The target is prophage pi2 protein 38 from Allobaculum stercoricanis, possibly just one domain of it: MTKDRLDKVLQAFDYPCAWGLFKTPQVPPYVIYDNGNSRNVYSDERILKTIDSFEIELYHNDYAERLKFENYLTQSGIIWQRFVSDTYISSEDVFQSIYEVVR

The starting design is a 90-residue minibinder: VDPDAARQLRRQFDELRRQLGSIISDAQIEALLDEALREADDDEDEVVFRVRIRPPGDPDAEYDFEFRIRRNKLYKGGYAYRLRYSYRRR

This is the structural model for those sequences.
Amino acid sequence: MTKDRLDKVLQAFDYPCAWGLFKTPQVPPYVIYDNGNSRNVYSDERILKTIDSFEIELYHNDYAERLKFENYLTQSGIIWQRFVSDTYISSEDVFQSIYEVVR
Amino acid sequence: VDPDAARQLRRQFDELRRQLGSIISDAQIEALLDEALREADDDEDEVVFRVRIRPPGDPDAEYDFEFRIRRNKLYKGGYAYRLRYSYRRR
Repeated sequence: MTKDRLDKVLQAFDYPCAWGLFKTPQVPPYVIYDNGNSRNVYSDERILKTIDSFEIELYHNDYAERLKFENYLTQSGIIWQRFVSDTYISSEDVFQSIYEVVR
Repeated sequence: VDPDAARQLRRQFDELRRQLGSIISDAQIEALLDEALREADDDEDEVVFRVRIRPPGDPDAEYDFEFRIRRNKLYKGGYAYRLRYSYRRR
């Protein structure tokens, strides 16, 4: 998975999306994505490779918006893992779901 | 401690334990969560802590972890928190 491919998939969907953060406040549903978790593999005291992921954060009002997004990712050929689902943020009255996509 | 921060971070640390439970013990995860909650009261958008971990079942293994907690300001002025990690085996 490349950033260029992920950009194209997310930017083609119906929800506003931004890498890292939005410059202006957004009303849900919207998507933020960024670099995810990583680890380094060493051999002979040097890095042989870095294993990375992307993170995708969906901010949504209800279950239907989450299902629509997840179905879109699957239909687009994205292999994703839900890290956290439907965490309520009471000050914002919004749910947060977080996904990982292996690079 | 902000209840929104606590709810978000607790859930993310629970998943971290599921993913890395062979490397990081439950006690270590709880200590990291406690530190993360203390740091969430600071006026900084990103906090980084580095920790060296030795799994209980493998005395020759040692890992250098870097944990990052980012917060992003949301539409109504609340915050979203995101736990991210990277690590290497020494």

The site spreads across the target's strands and takes in a small helix, S90 to E92. The binder covers it with its first helix, its second and third strands, and the loop between those strands. All structures and binding effects here are computed estimates, and only experiments could confirm them. Each mutant is built on the best design so far, called the template.

We begin with Y81R+R82F, in the binder's third strand. Y81 only grazes target Q96, while R82 lies against target E55, F83 and I98 and forms a salt bridge with E55. With both applied, predicted binding is greatly reduced. The mutant has no reliable bound pose, so we cannot tell which change does the harm.

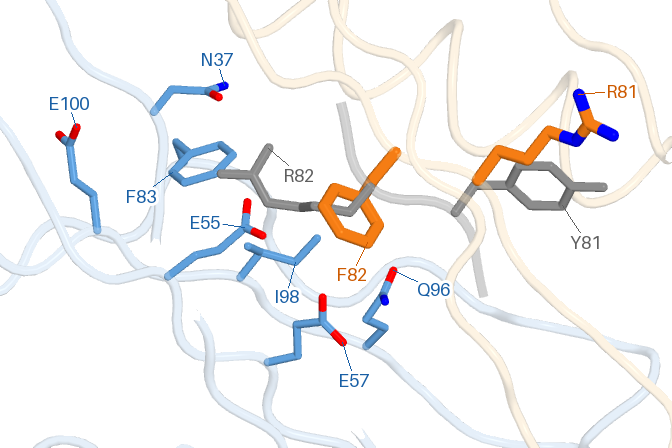
Y81R+R82F near target E55, F83, Q96 and I98, with old side chains in gray, new ones in orange and target residues in blue. Here and below, any dashes link polar atoms that lie close in one sampled model; a bond that most other predictions lack is treated as absent in the text.

In R11L+E15I+L74F, helix residue R11 starts out touching target V84 and hydrogen bonding to T87 and the S85 backbone. Binder E15 rests on target F83, and second-strand L74 on target E92. The computed outcome is a much looser binder than the template. No convincing complex emerges; one possible cost is that leucine cannot make arginine's side-chain hydrogen bonds.

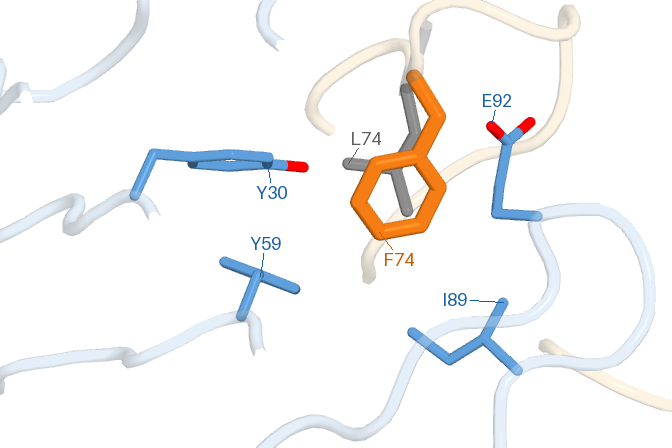
L74F with target Y30, Y59, I89 and E92.

L74N+A80M+S86H changes the leucine beside target E92, along with third-strand residues that touch target Y59 (A80) and S38 (S86). This variant's interaction is predicted to lose a great deal of strength. Its placement is uncertain, so crowding by the larger methionine or histidine is only a guess.

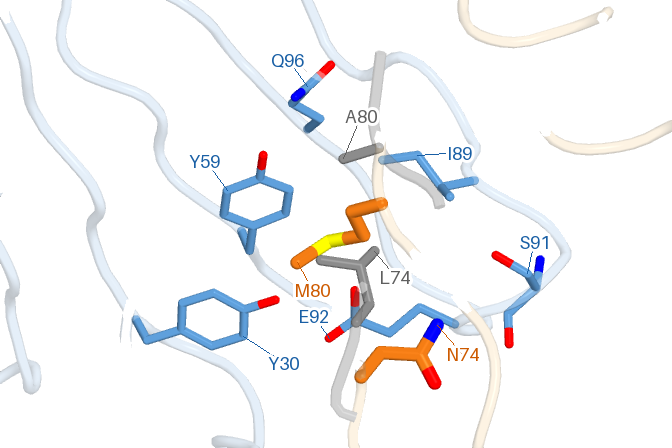
A80M and L74N among target Y30, Y59, I89 and E92.

Next is R7Q+Y79I. Helix residue R7 leans on target T87 and hydrogen bonds to the Y88 backbone, while third-strand Y79 just brushes target I89. Modelled binding drops sharply. Q7 still meets target T87 but makes no backbone bond, perhaps because glutamine is shorter, and I79 stays marginal. Binder D4 and Q8 also lose contact with target S90 and T87, respectively.

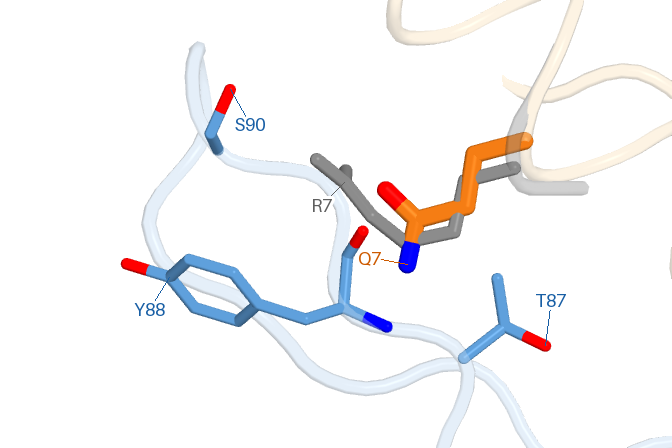
R7Q beside target T87, Y88 and S90.

Y75M+R82E replaces the arginine paired with target E55 and a loop tyrosine that covers target P25, Q26 and V27 and bonds through its backbone to E92. The prediction is a far looser binder. M75 keeps the tyrosine's contacts, but E82 sits close to target D34, E55 and E57. Repulsion from this acidic patch is the likely problem.

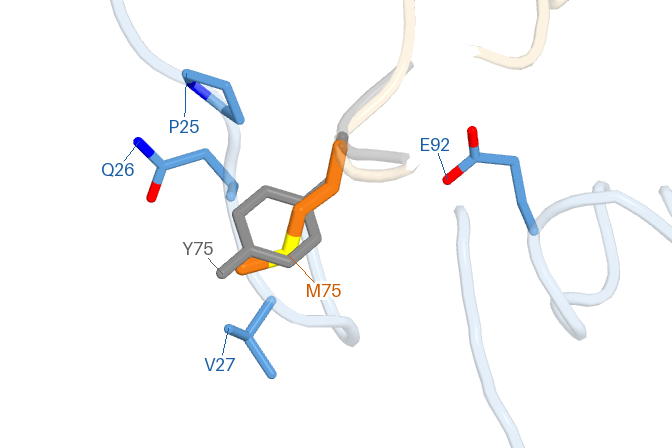
Y75M with target P25, Q26, V27 and E92.

Q12E+L74I+R88Q alters widely separated spots: helix residue Q12 on target F83 and I98, L74 on target E92, and third-strand R88 on target N40 and Y42. The computed interaction weakens severely, and no dependable pose is found. A charged glutamate may be unwelcome against hydrophobic side chains, though that effect is not isolated.

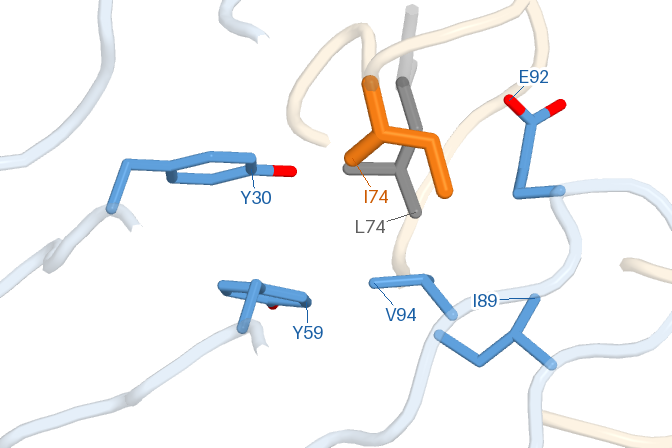
L74I surrounded by target Y59, I89, E92 and V94.

D4E+Y87R touches both ends of the binder. D4 rests on target I89 and S90 and hydrogen bonds to the backbone and side chains of S90 and S91. Binder Y87 pairs its backbone with target S38 and N40 and lies against R39. With these mutations, binding is expected to fall steeply. The complex cannot be modelled with confidence; lengthening the acid or placing arginine beside target R39 could each contribute.

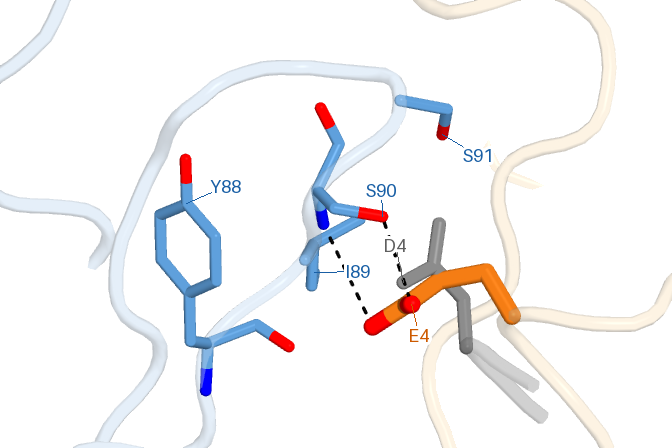
D4E next to target Y88, I89, S90 and S91.

K76G+A80S changes the alanine on target Y59 and a loop lysine that both touches target E92 and bonds to it through the backbone. The result is a binder predicted to be much looser. S80 gains a hydrogen bond to target Y59, but G76 hardly reaches E92, and binder Y75 loses its own bond to E92 and its contact with target V27. Glycine's flexibility may unsettle the loop.

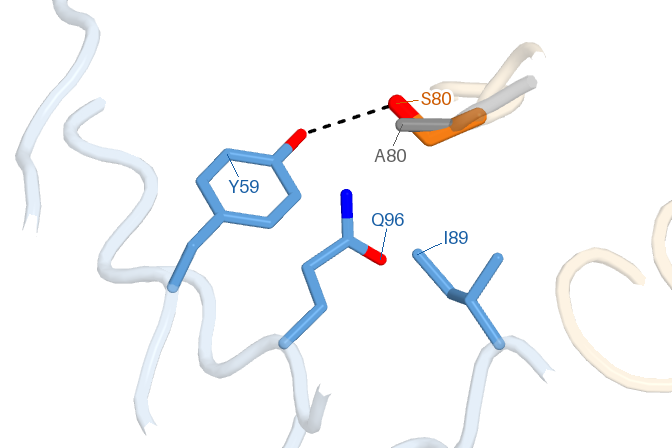
A80S with target Y59, I89 and Q96.

In E15Q+R70P+Y75L, the original residues meet target F83 (E15), form a salt bridge from the second strand to target D34 (R70), and cover target P25 to V27 (Y75). The interaction loses much of its computed strength, with no trustworthy pose. Proline is a reasonable suspect, since it cannot make the salt bridge and tends to disrupt strands.

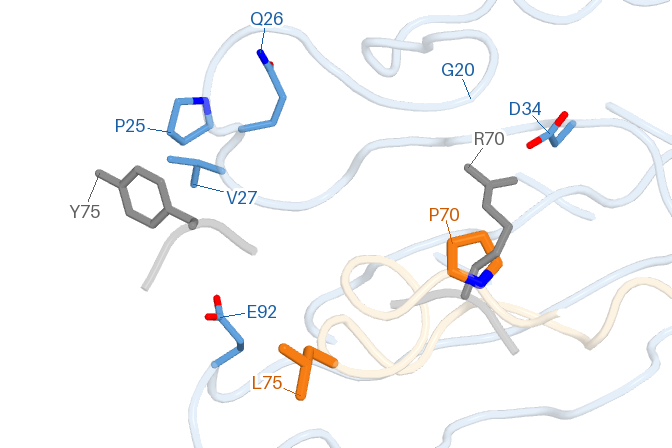
Y75L and R70P, laid onto the template's pose, near target D34, P25, Q26, V27 and E92.

D4E+R11A+K73P changes the aspartate bonded to target S90 and S91, the arginine bonded to target S85 and T87, and a second-strand lysine with no stable target contact. Predicted binding is heavily reduced. E4 bonds only to target S90, A11 scarcely reaches target V84 and T87, and P73 stays out of contact. Binder R7, Q8 and Q12 lose contacts too, suggesting that the whole helix is less well seated.

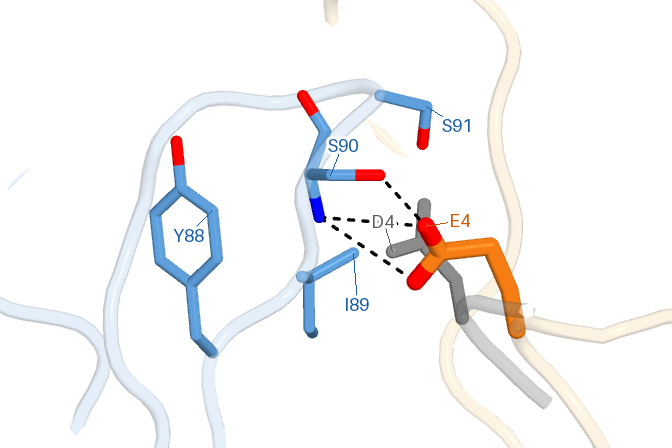
D4E against target I89, S90 and S91.

D4Y+R11Q+L74F revisits the same hydrogen-bonding helix residues, plus the leucine on target E92. The modelled outcome is a far looser binder with no well-defined pose. Tyrosine is a bulky, uncharged substitute for aspartate, and glutamine lacks arginine's reach, but neither can be singled out.

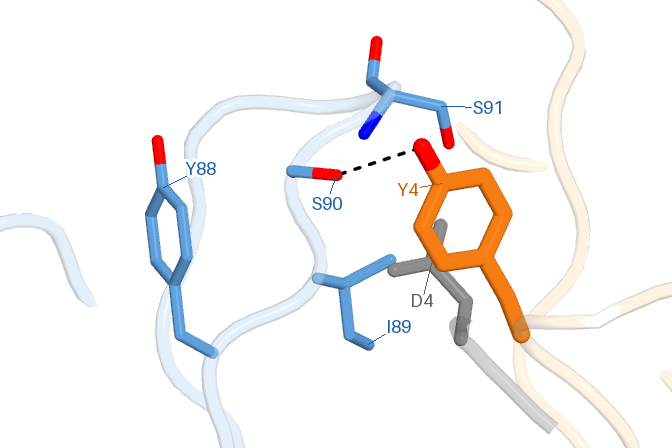
D4Y beside target Y88, I89, S90 and S91.

R70H+K76H+G77R replaces the salt-bridge partner of target D34 and neighboring residues whose backbones bond to target E92. This variant's interaction is predicted to lose strength. The backbone bonds survive, and H76 adds another hydrogen bond to target E92. However, H70 has no lasting target contact, and binder R82 leaves target E55 and I98 to pair with D34. That reshuffling may outweigh the gain.

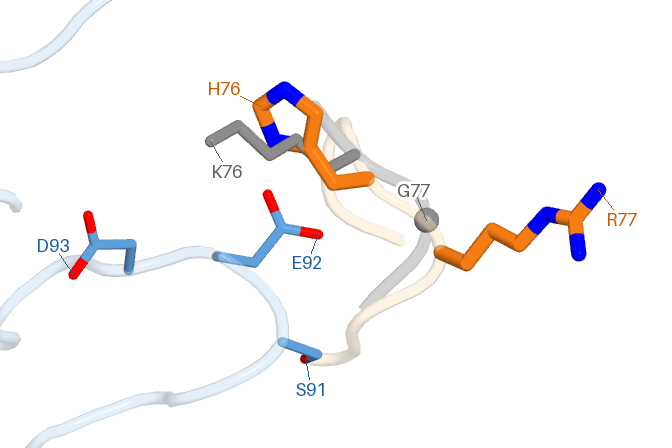
K76H and G77R near target S91, E92 and D93.

G77K+Y79W enlarges both the glycine bonded to target E92 and the tyrosine grazing target I89. With the pair in place, computed binding is reduced. K77 keeps the backbone bond without forming a salt bridge, and W79 only skims target I89 and S91. Binder R7 and R11 come away from target T87, so the extra bulk may be nudging the helix.

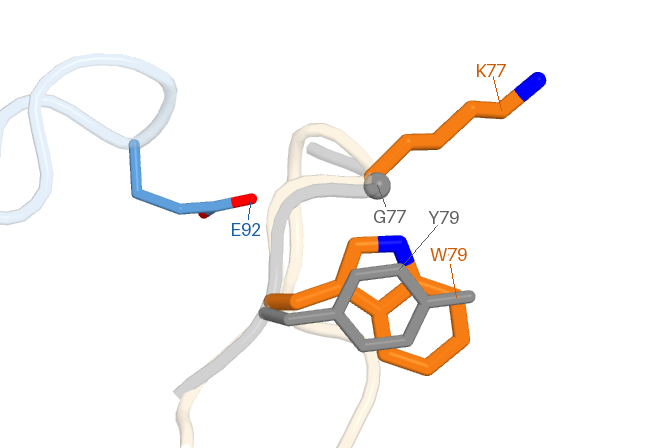
G77K and Y79W with target E92.

Q12M+L74I+K76H changes the glutamine on target F83 and I98 and the leucine and lysine on target E92. The binder is predicted to be much looser than the template. M12 retains only target F83, while I74 adds target I89 and H76 adds a hydrogen bond to target E92. Binder R11 loses its bond to target T87, and binder A80 leaves target Y59. The new contacts apparently fail to repay these losses.

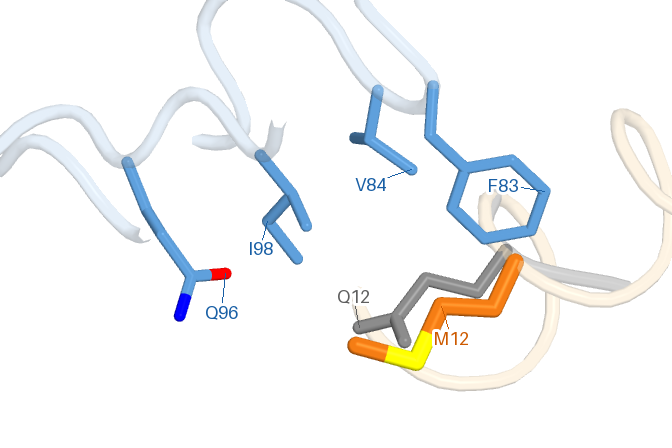
Q12M with target F83, V84, Q96 and I98.

E15A+Y79R swaps the glutamate on target F83 and the tyrosine at the edge of target I89. The interaction gains predicted strength, and this mutant becomes the template. A15 still touches target F83, and R79 remains peripheral. Binder Q19 now hydrogen bonds to target E100 and binder Y81's backbone to target Q96, although binder Y87 loses its backbone pairing with target S38 and N40. Removing an acid near a phenyl ring and target E100 may help, but the mutations share the credit.

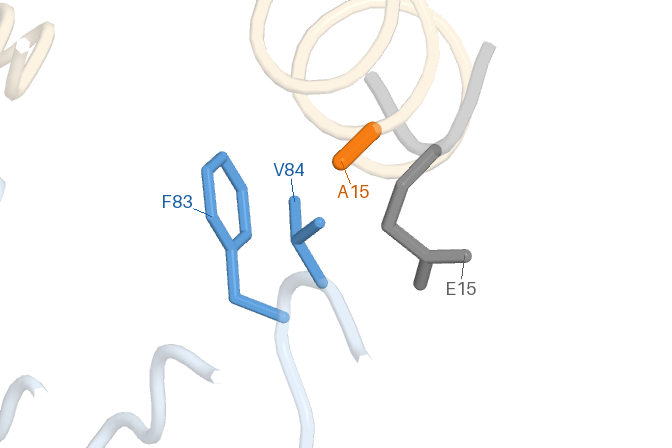
E15A beside target F83 and V84.

R11G+R84H+Y85S removes the arginine on target V84, S85 and T87 and alters the third strand. In this template, R84 forms a salt bridge with target D34, bonds to the N35 backbone and touches G36, while Y85 runs along target N37 and S38. Expected binding is reduced. G11 makes almost no contact, and H84 keeps only target G36. S85 preserves the backbone bonds and adds a hydrogen bond to target N37. Losing R11, whose replacement is also a poor helix former, is a plausible cause.

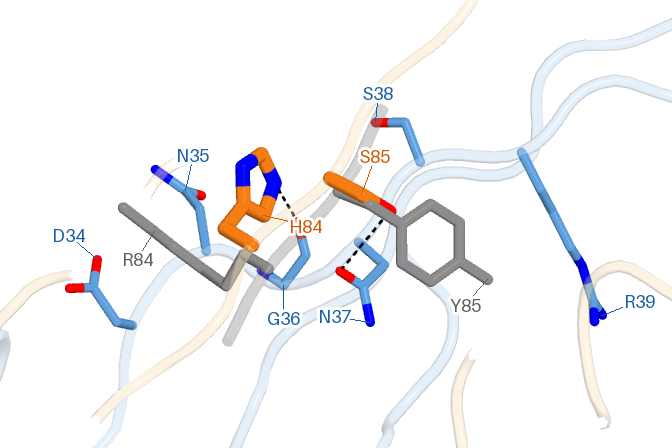
R84H and Y85S along target D34, N35, G36, N37 and S38.

A15H+R82Y changes the alanine on target F83 and the arginine that now spans target E55, E57, F83 and I98, salt-bridged to E55. The computed outcome is a binder on par with the template, which stays. H15 keeps target F83, and Y82 lies on target E55 and I98. Binder R70 picks up the salt bridge to target E55, possibly compensating. Position 82 can evidently do without a positive charge in this setting.

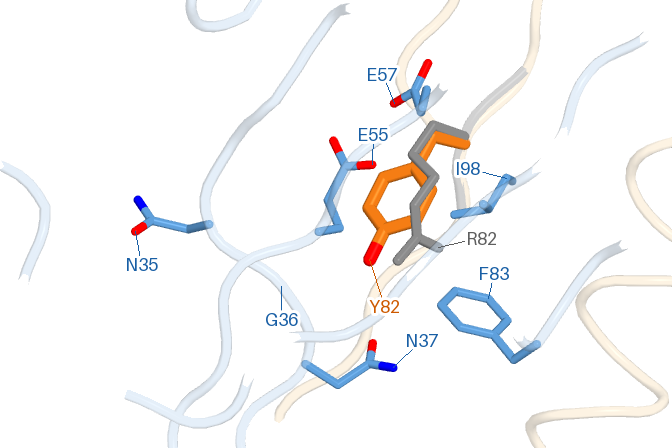
R82Y among target N37, E55, E57, F83 and I98.

N72H+R79Y+R84T restores tyrosine beside target I89 and replaces the arginine on target D34, N35 and G36. It also changes second-strand N72, which only brushes target G20, L21, I32 and E57. The modelled interaction gains strength, making this the new template. H72 hydrogen bonds to target Y30 and settles against I32 and Y59. Y79 remains marginal, T84 keeps only target G36, and binder Y75 slips off target P25. A ring that both fills space and hydrogen bonds is an appealing explanation, though H72 is not tested alone.

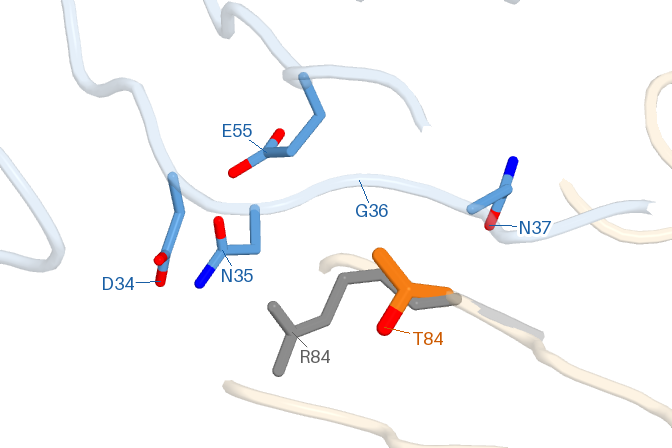
R84T near target D34, N35, G36, N37 and E55.

In Q19R+Y75L, helix residue Q19 starts on target F83 with a hydrogen bond to E100, while Y75 touches target V27 and bonds through its backbone to E92. Predicted binding is about maintained, so the template stays. R19 forms a salt bridge with target E100 but leaves F83. L75 covers target P25 to V27 and keeps the backbone bond, and binder Y87 regains its pairing with target S38 and N40. The contacts do not explain why these gains bring no clear benefit.

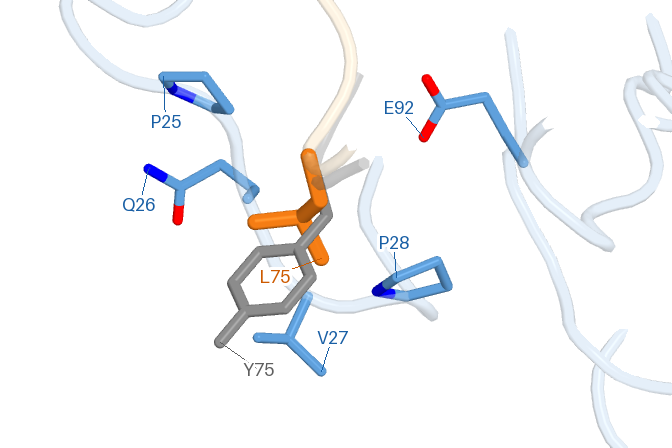
Y75L with target P25, Q26, V27, P28 and E92.

The best design overall is the starting sequence with E15A+N72H+R84T, which has a confidently modelled interface and is predicted to bind better than the start: VDPDAARQLRRQFDALRRQLGSIISDAQIEALLDEALREADDDEDEVVFRVRIRPPGDPDAEYDFEFRIRRHKLYKGGYAYRLTYSYRRR

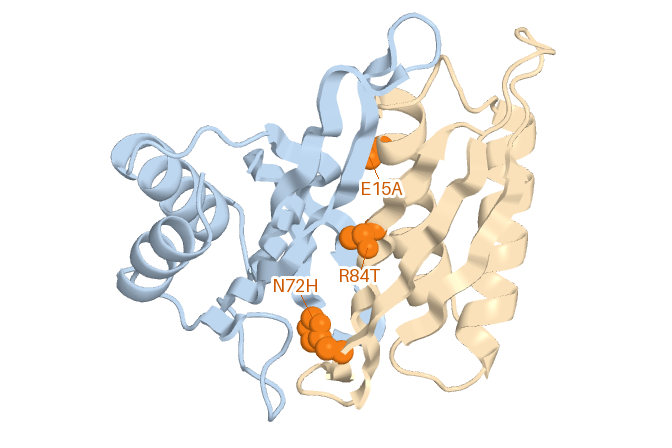
The whole final complex, with the target in pale blue, the binder in pale orange and the side chains that differ from the start as orange spheres.

What does this target want? Every mutant combines mutations, so lessons about single positions are inferences. On the binder's helix, the predictions favor a short acid at 4 for target S90 and S91, and long hydrogen-bonding arginines at 7 and 11 for target S85 to Y88. Around target F83, they favor glutamine at 12 and an uncharged residue such as alanine at 15, with glutamine or arginine at 19 reaching target E100.

In the binder's strands and loop, they favor histidine at 72 against target Y30, I32 and Y59, leucine at 74, and small A80. Binder residues 75 to 78 should keep their backbone bonds to target E92, with tyrosine or leucine at 75 and the original K76 and G77. Binder R70 and R82 suit the acidic patch of target D34, E55 and E57, though tyrosine can serve at 82. Threonine is enough at 84, and binder Y85 and Y87 carry the backbone contacts along target N37 to N40.

The predictions argue against an acid at 82, proline in the second strand, glycine at 76, and any of the replacements tried for binder D4, R11 or L74. They also caution against gaining a local contact at the expense of the helix's hold on target T87.